# Antibody Fv substitutions against a bacterial biotin/lipoyl-binding protein

Target, a bacterial biotin/lipoyl-binding protein: MPGFIRKVLVVNGQTVKKGDRLAVLEAMKMEHALTAPFDGIVKQVFFKEGDRVGQDEIIVKLEAEAKKTT

Starting Fv, numbered sequentially along each chain: VH: EVKLLESGPGLVAPSESLSITCTISGFSHTKYVASWIRQPPGKGLEWLGVISFEGNTTFNSLFKSRLSITRDNSKSQVFLEMDSLQTDDTAMYYCAKNSVPPNFGYWGQGTSVTVSS VL: EIVMTQSPKFMSTSIGDRVNITCKATQNVLRLVTWYQQKPGQSPQALIFLAKRRITGVPARFTGSGSGTDFTLTINNVKSEDLADYFCLQDYSSEDTFGSGTKLEIK

This is the structural model for those sequences.
């Protein structure tokens, strides 16, 4: 379903934890939260508030933490 | 206006080390991902690595043993260090900051590094 | 470790022509491909992100297509200002990879 970006809640380079909200989308007159599926770092936000997005659009690219202190 | 400026040594002797500073100005926050890219004369772009705001790094595996990328968020600076330079490391070295969109939305003008005796 | 094989390496064309530049990835990169233009003496500038989305301000004569492993940048109605090197980039993996580049010359 196509929709719109209502809010972008993260910036490039931001650390997030699993479950953190990344963006809010509006589709079919309903708001849907996009949440982080794992702990990581926001590598790239692709869209801004108000942008139209498609059903399978990639909105935010996350990267799992690449280095761990051992 | 976001600006990035690379500052490096210009000339490096073979087997020596390279240090380049990228100074980023023109915006009010420090949460960004910064990357280093180089371009040998007359050739294409080579991605060297990236550093997150928190300091996490990923390097091009071909250069990983010789690269270090660090940052000083209080000064809005990102640093590239490369060891054991040879003549084929001669290139224009760029820093870049991602934007929305895309990756590498802001590039510095580059700093030229020549490896020669 | 993803290699982007870009072709052609060189292209000589005339104003008004249509040009196709291709990139092939060694594995599926979804739509995580960005196209860059580098005019002589300048740093690269993004044209197309997510394989087919134009950056704001980029002329409509630039279009991108593809998904998975095969990607194309098309320049319709080439203009003299399109003299540049063109590069694709994948950012699907943790290591970003540029294509080898295409030099476009205008006769």
């Amino acid at each position: 379903m196509p929709g719109f970006i209502r809010k972008v809640l993260v910036v490039n380079g931001q650390t997030v934890k699993k479950g953190d909200r990344l963006a809010v989308l509006e589709a079919m007159k309903m708001e849907h939260a996009l949440t982080a599926p794992f702990d990581g770092i926001v590598k790239q936000v692709f869209f801004k508030e108000g942008d139209r997005v498609g059903q399978d659009e990639i909105i935010v690219k996350l990267e799992a933490e690449a280095k761990k202190t051992t | 206006e976001v600006k990035l400026l690379e500052s490096g040594p210009g000339l490096v002797a073979p087997s020596e080390s390279l240090s380049i500073t990228c100074t980023i100005s023109g915006f009010s926050h420090t949460k960004y991902v910064a990357s280093w890219i180089r371009q040998p004369p007359g050739k294409g772009l080579e991605w060297l690595g990236v550093i997150s705001f928190e300091g996490n790094t990923t390097f091009n595996s071909l250069f990983k043993s010789r690269l270090s990328i660090t940052r000083d968020n209080s000064k809005s600076q990102v640093f590239l260090e490369m060891d054991s330079l040879q003549t084929d490391d001669t290139a224009m070295y760029y820093c870049a900051k991602n934007s929305v969109p895309p990756n590498f939305g802001y590039w510095g003008q580059g700093t030229s590094v020549t490896v020669s005796s | 470790e993803i290699v982007m094989t870009q072709s052609p390496k060189f292209m000589s064309t005339s104003i008004g022509d249509r040009v196709n530049i291709t990139c092939k990835a060694t594995q599926n990169v979804l739509r995580l491909v960005t196209w860059y233009q580098q005019k002589p003496g300048q740093s690269p500038q993004a044209l197309i992100f997510l394989a087919k989305r134009r950056i704001t301000g980029v002329p409509a004569r630039f279009t991108g297509s593809g998904s998975g492993t095969d990607f194309t940048l098309t320049i319709n109605n080439v203009k003299s200002e399109d003299l540049a090197d063109y590069f694709c980039l994948q950012d699907y993996s943790s290591e970003d990879t540029f294509g080898s580049g295409t030099k476009l010359e205008i006769k």

Nothing was measured in a lab: every structure was computed, and every effect was judged from a model's prediction of the interface.

## VH CDR-H2 and CDR-H3

The model said VH T57S left the interface with the target intact. Neither threonine nor serine made steady target contact from this CDR-H2 position. Nearby VH Phe53 settled against target Gly13 and Gln14 without changing the outcome, and the starting design remained the current lead.

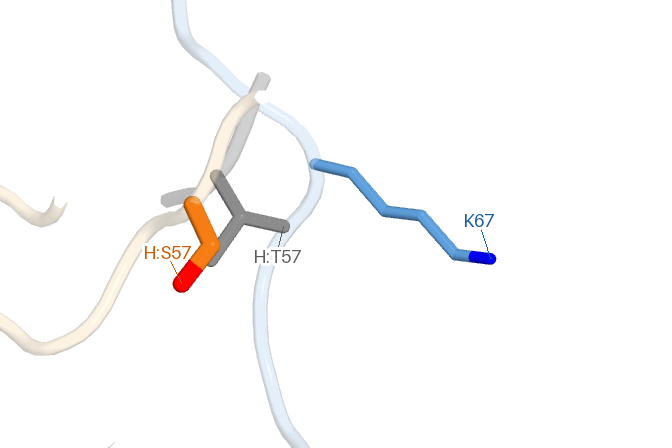
VH T57S near target Lys67, with the old side chain in gray, the new one in orange and target residues in blue. Throughout, dashed lines are the polar contacts of just the one model drawn; the discussion ignores those that don't recur across predictions.

VH V100F, in CDR-H3, was predicted to be unfavorable for binding. Valine had rested against target Val45 and Phe47, whereas the phenylalanine variant could not be placed reliably. The ring may have been too bulky for this spot, and the substitution was dropped.

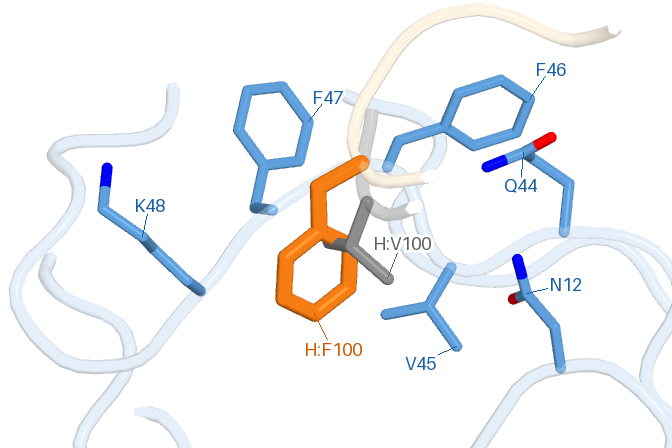
VH V100F with target Asn12 and Gln44 through Lys48.

VH N56Y and V100T together were a predicted gain for binding. VH Asn56 had lain against target Ile41, and tyrosine kept that contact while reaching target Ala66, Lys67 and Lys68. VH Thr100, close to valine in size, retained its packing, added target Phe46 and hydrogen-bonded to the backbone of target Val45. The VL Arg31 salt bridge to target Glu57 and the VL Asp91 backbone hydrogen bond to target Lys61 were lost. Neither substitution could be credited alone, and both entered the current lead.

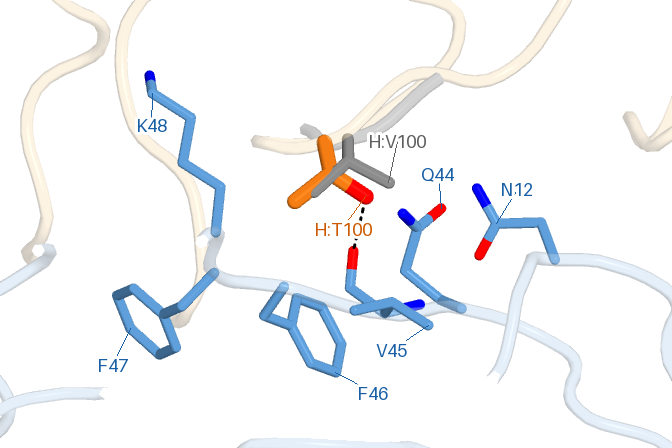
VH V100T with target Asn12 and Gln44 through Lys48.

According to the model, VH Y56A weakened the interface. Alanine only grazed target Ile41 and no longer reached the Ala66 to Lys68 stretch. Although VH Ser52 picked up Ile41, VL Asp91 and Ser93 lost backbone hydrogen bonds to target Lys43. A methyl group seemed too small to cover this surface, so tyrosine stayed.

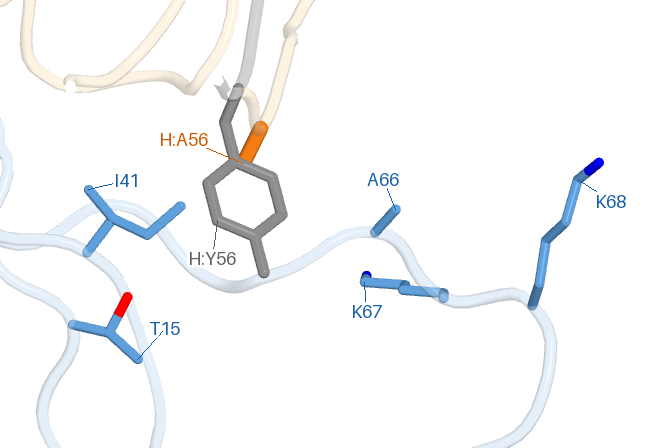
VH Y56A with target Thr15, Ile41, Ala66, Lys67 and Lys68.

VH Y56R was computed to be unfavorable for binding. The model found no dependable arrangement to replace the tyrosine's packing. Length alone apparently did not suffice, and a positive charge may have been unwelcome near target Lys67 and Lys68. Tyrosine was again retained.

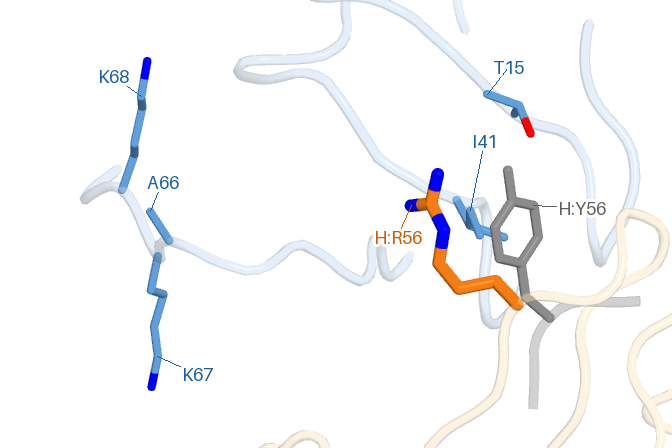
VH Y56R with target Thr15, Ile41, Ala66, Lys67 and Lys68.

VH S52Y, also in CDR-H2, was a large predicted gain for binding. Serine had only brushed target Gly13, while tyrosine lay against target Ile41, Lys43 and Glu63. VH Asn98 also gave up packing on target Asn12 and formed hydrogen bonds to target Gln44 and the Lys43 backbone. The ring probably filled space that serine had left empty, and this variant became the current lead.

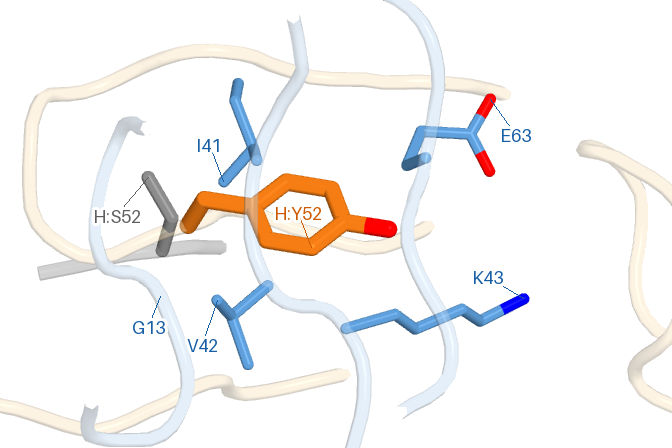
VH S52Y with target Gly13, Ile41, Val42, Lys43 and Glu63.

## VL CDR-L3 and framework

The model said VL D91L strengthened the interface. This CDR-L3 aspartate had made only marginal contact with target Lys43, Phe46 and Lys61. Leucine packed against target Gln44 and Phe46, and its backbone hydrogen-bonded to Lys43. VH Pro101 gained a backbone hydrogen bond to Gln44, while VL Ser94 lost its bond to target Glu63. A nonpolar side chain likely suited the Phe46 ring better than a poorly paired charge, and leucine joined the current lead.

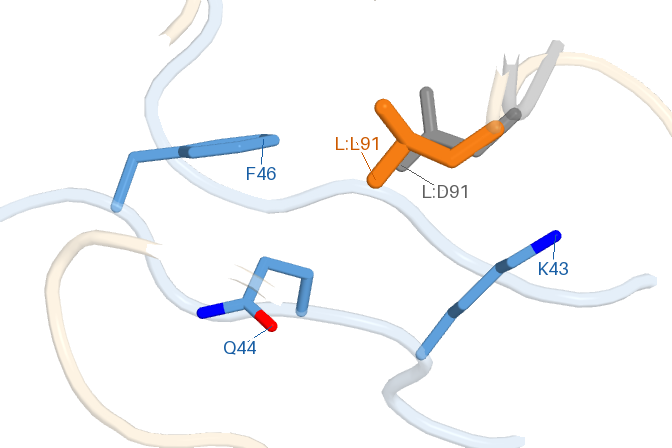
VL D91L with target Lys43, Gln44 and Phe46.

VL F49R, in the framework, was predicted to be strongly unfavorable for binding. Phenylalanine had packed against target Phe46 and Phe47. Arginine kept Phe47 but exchanged the Phe46 packing for a hydrogen bond to that residue's backbone. VH Thr100 also lost its Phe46 contact and its bond to target Val45. A charge probably disrupted this aromatic cluster, and the variant was discarded.

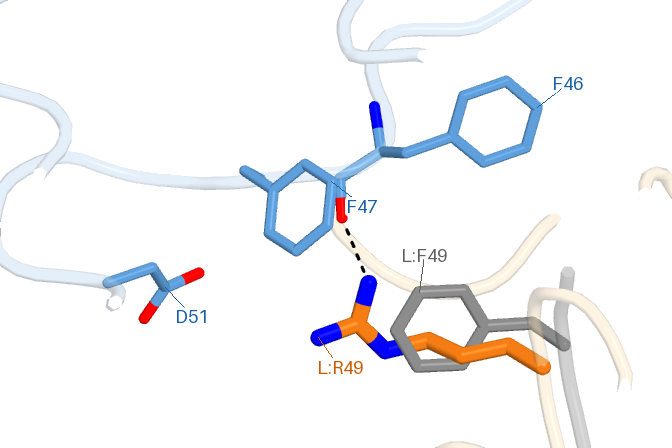
VL F49R with target Phe46, Phe47 and Asp51.

## VH CDR-H1

VH Y32V was binding-neutral in the prediction. Tyrosine had scarcely reached target Asn12, and valine made no lasting contact, so there seemed little to lose. VH Lys31 slipped off target Val11, while CDR-H2 gained contacts with target Ala66 and Thr69. The current lead was unchanged.

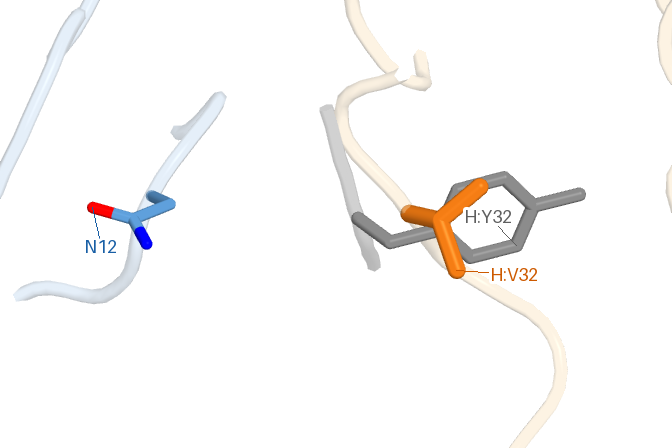
VH Y32V with target Asn12.

## CDR-H3 and the VL side of the interface

In the model, VH T100D with VL R53K weakened the interface. Aspartate lost threonine's hydrogen bond to target Val45 and its packing from Val45 to Phe47, leaving only a faint contact with target Asn12. In CDR-L2, lysine preserved arginine's packing on target Phe47 and salt bridge to target Glu57, but not its bond to the backbone of target Arg52. A carboxylate plausibly fitted the nonpolar patch poorly, though the two effects were not separated. Neither substitution was kept.

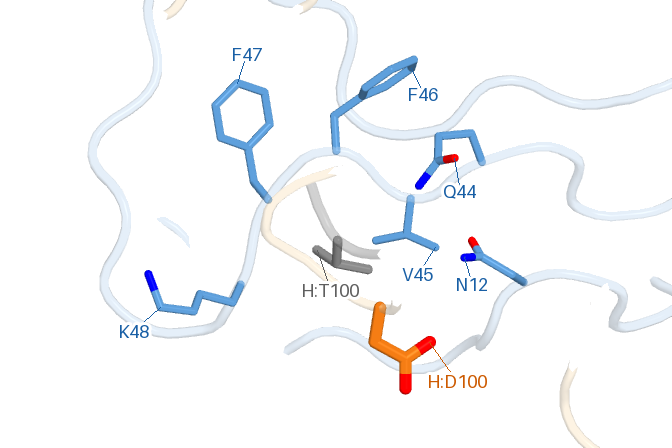
VH T100D with target Asn12 and Gln44 through Lys48.

VH P102L with VL S93M was predicted to be neutral for binding. Proline and leucine both merely skimmed target Gln44. VL residue 93 hydrogen-bonded to target Lys43 through its backbone, which methionine did as serine had. VH Asn98 and Thr100 lost bonds to the target backbone without evident cost, and the pair was not adopted.

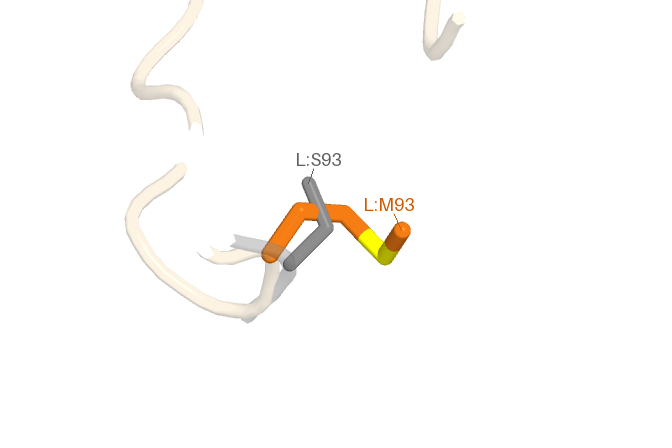
VL S93M, with no target residue close enough to be drawn.

VL F49Y was computed to be binding-neutral. Tyrosine stayed against target Phe46, though it no longer packed on Phe47, and VL Leu50 lost target Ile58. Beside the arginine result, this suggested that a similarly sized ring on Phe46 was the more important feature. Phenylalanine remained in the current lead.

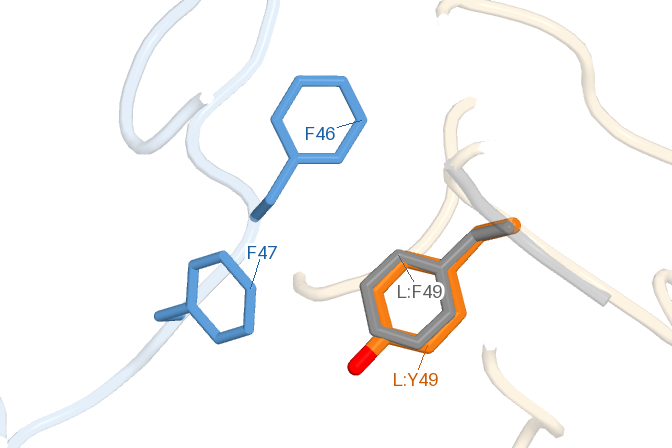
VL F49Y with target Phe46 and Phe47.

The model said VL F49W with VL Y92F weakened the interface. Tryptophan kept target Phe46 but traded Phe47 for Gln44, while VL Phe92 retained tyrosine's backbone hydrogen bond to target Lys61. CDR-H3 contacts shifted, with VH Asn98 and Pro101 losing bonds to target Lys43 and Gln44, respectively. The larger ring may have crowded that loop, but its effect was not isolated. Both substitutions were set aside.

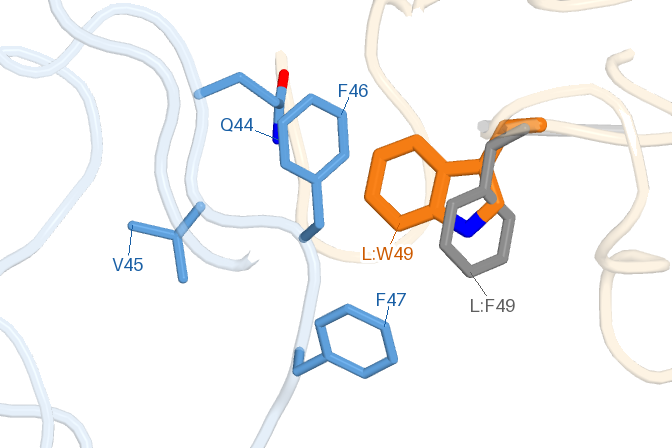
VL F49W with target Gln44, Val45, Phe46 and Phe47.

## CDR-L1, CDR-H2 and CDR-L3

VL L30V, in CDR-L1, was expected to be neutral for binding. Both side chains rested on target Ile58, and no other contact changed. The shorter branched residue seemed sufficient but offered no advantage, so leucine stayed.

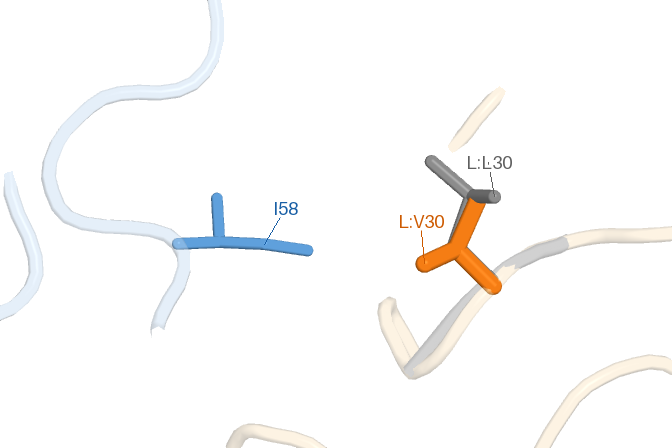
VL L30V with target Ile58.

VH Y56W was binding-neutral in the model. In the current lead, tyrosine by then packed only on target Ile41. Tryptophan kept this contact and extended to target Ala66, Lys67 and Lys68. Since the extra reach brought no benefit, covering Ile41 with a ring probably mattered more than touching the target's C-terminal tail. Tyrosine was kept.

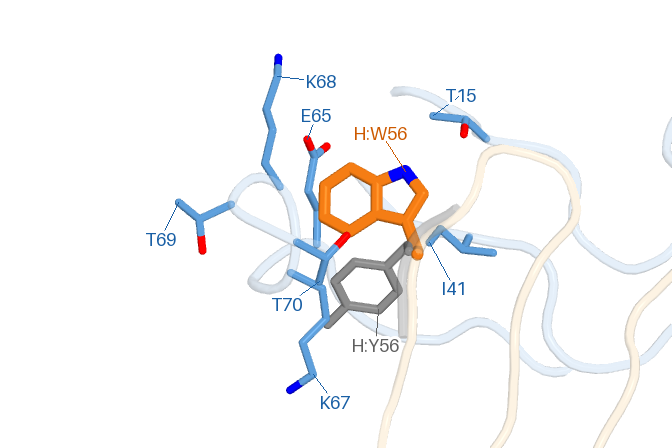
VH Y56W with target Thr15, Ile41, Glu65 and Lys67 through Thr70.

The model said VL Y92P weakened the interface. Tyrosine's backbone had hydrogen-bonded to target Lys61, whereas proline hardly touched it. Proline restricts backbone geometry and may have pulled this part of CDR-L3 out of position. It was not carried forward.

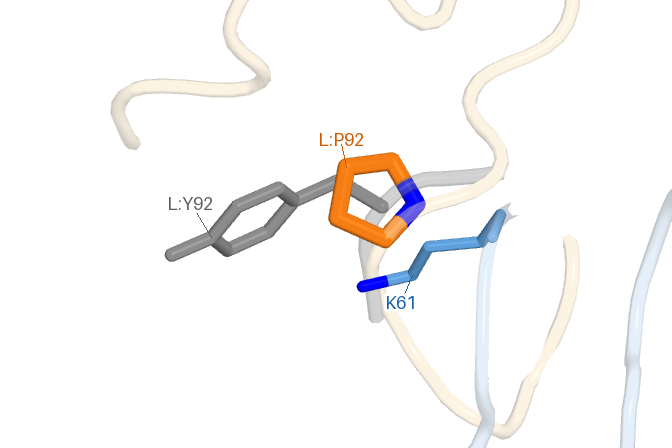
VL Y92P with target Lys61.

## The complex and the target's preferences

The best design overall carried VH S52Y, N56Y and V100T with VL D91L. Its interface was confidently modelled, and it was predicted to bind far better than the starting Fv.

Final Fv: VH: EVKLLESGPGLVAPSESLSITCTISGFSHTKYVASWIRQPPGKGLEWLGVIYFEGYTTFNSLFKSRLSITRDNSKSQVFLEMDSLQTDDTAMYYCAKNSTPPNFGYWGQGTSVTVSS VL: EIVMTQSPKFMSTSIGDRVNITCKATQNVLRLVTWYQQKPGQSPQALIFLAKRRITGVPARFTGSGSGTDFTLTINNVKSEDLADYFCLQLYSSEDTFGSGTKLEIK

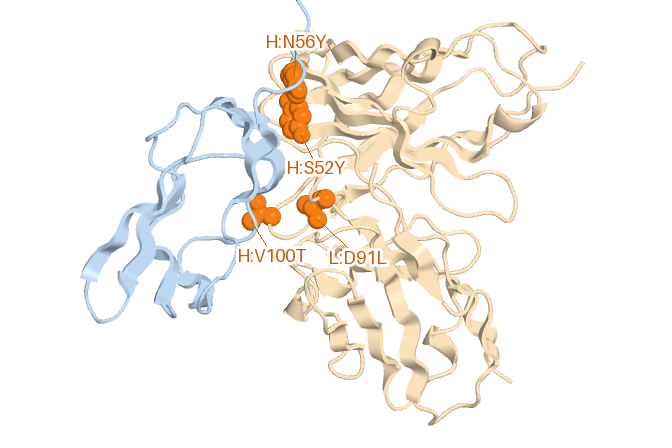
The whole final complex, with the target in pale blue, the Fv in pale orange and side chains that differed from the start as orange spheres.

The predictions favored aromatic cover for target Ile41, from tyrosine at VH 52 and tyrosine or tryptophan at VH 56. Around target Phe46, Phe47 and Ile58, they favored largely nonpolar partners: phenylalanine or tyrosine at VL 49, leucine at VL 91 and a compact, uncharged threonine or valine at VH 100. VL Leu32 and Leu50 completed that patch but were never varied.

Polar contacts tied the rest together. CDR-H3 hydrogen-bonded along target Lys43 to Val45, and the CDR-L3 backbone engaged target Lys43 and Lys61. Salt bridges joined VL Arg53 to target Glu57 and VL Asp96 to target Lys43. The substitutions tried at VH 32, 57 and 102 and VL 30 and 93 made little predicted difference.

The predictions disfavored arginine at VL 49, alanine or arginine at VH 56, phenylalanine at VH 100 and proline at VL 92. Aspartate at VH 100 and tryptophan at VL 49 also looked worth avoiding, although each was seen only alongside another substitution.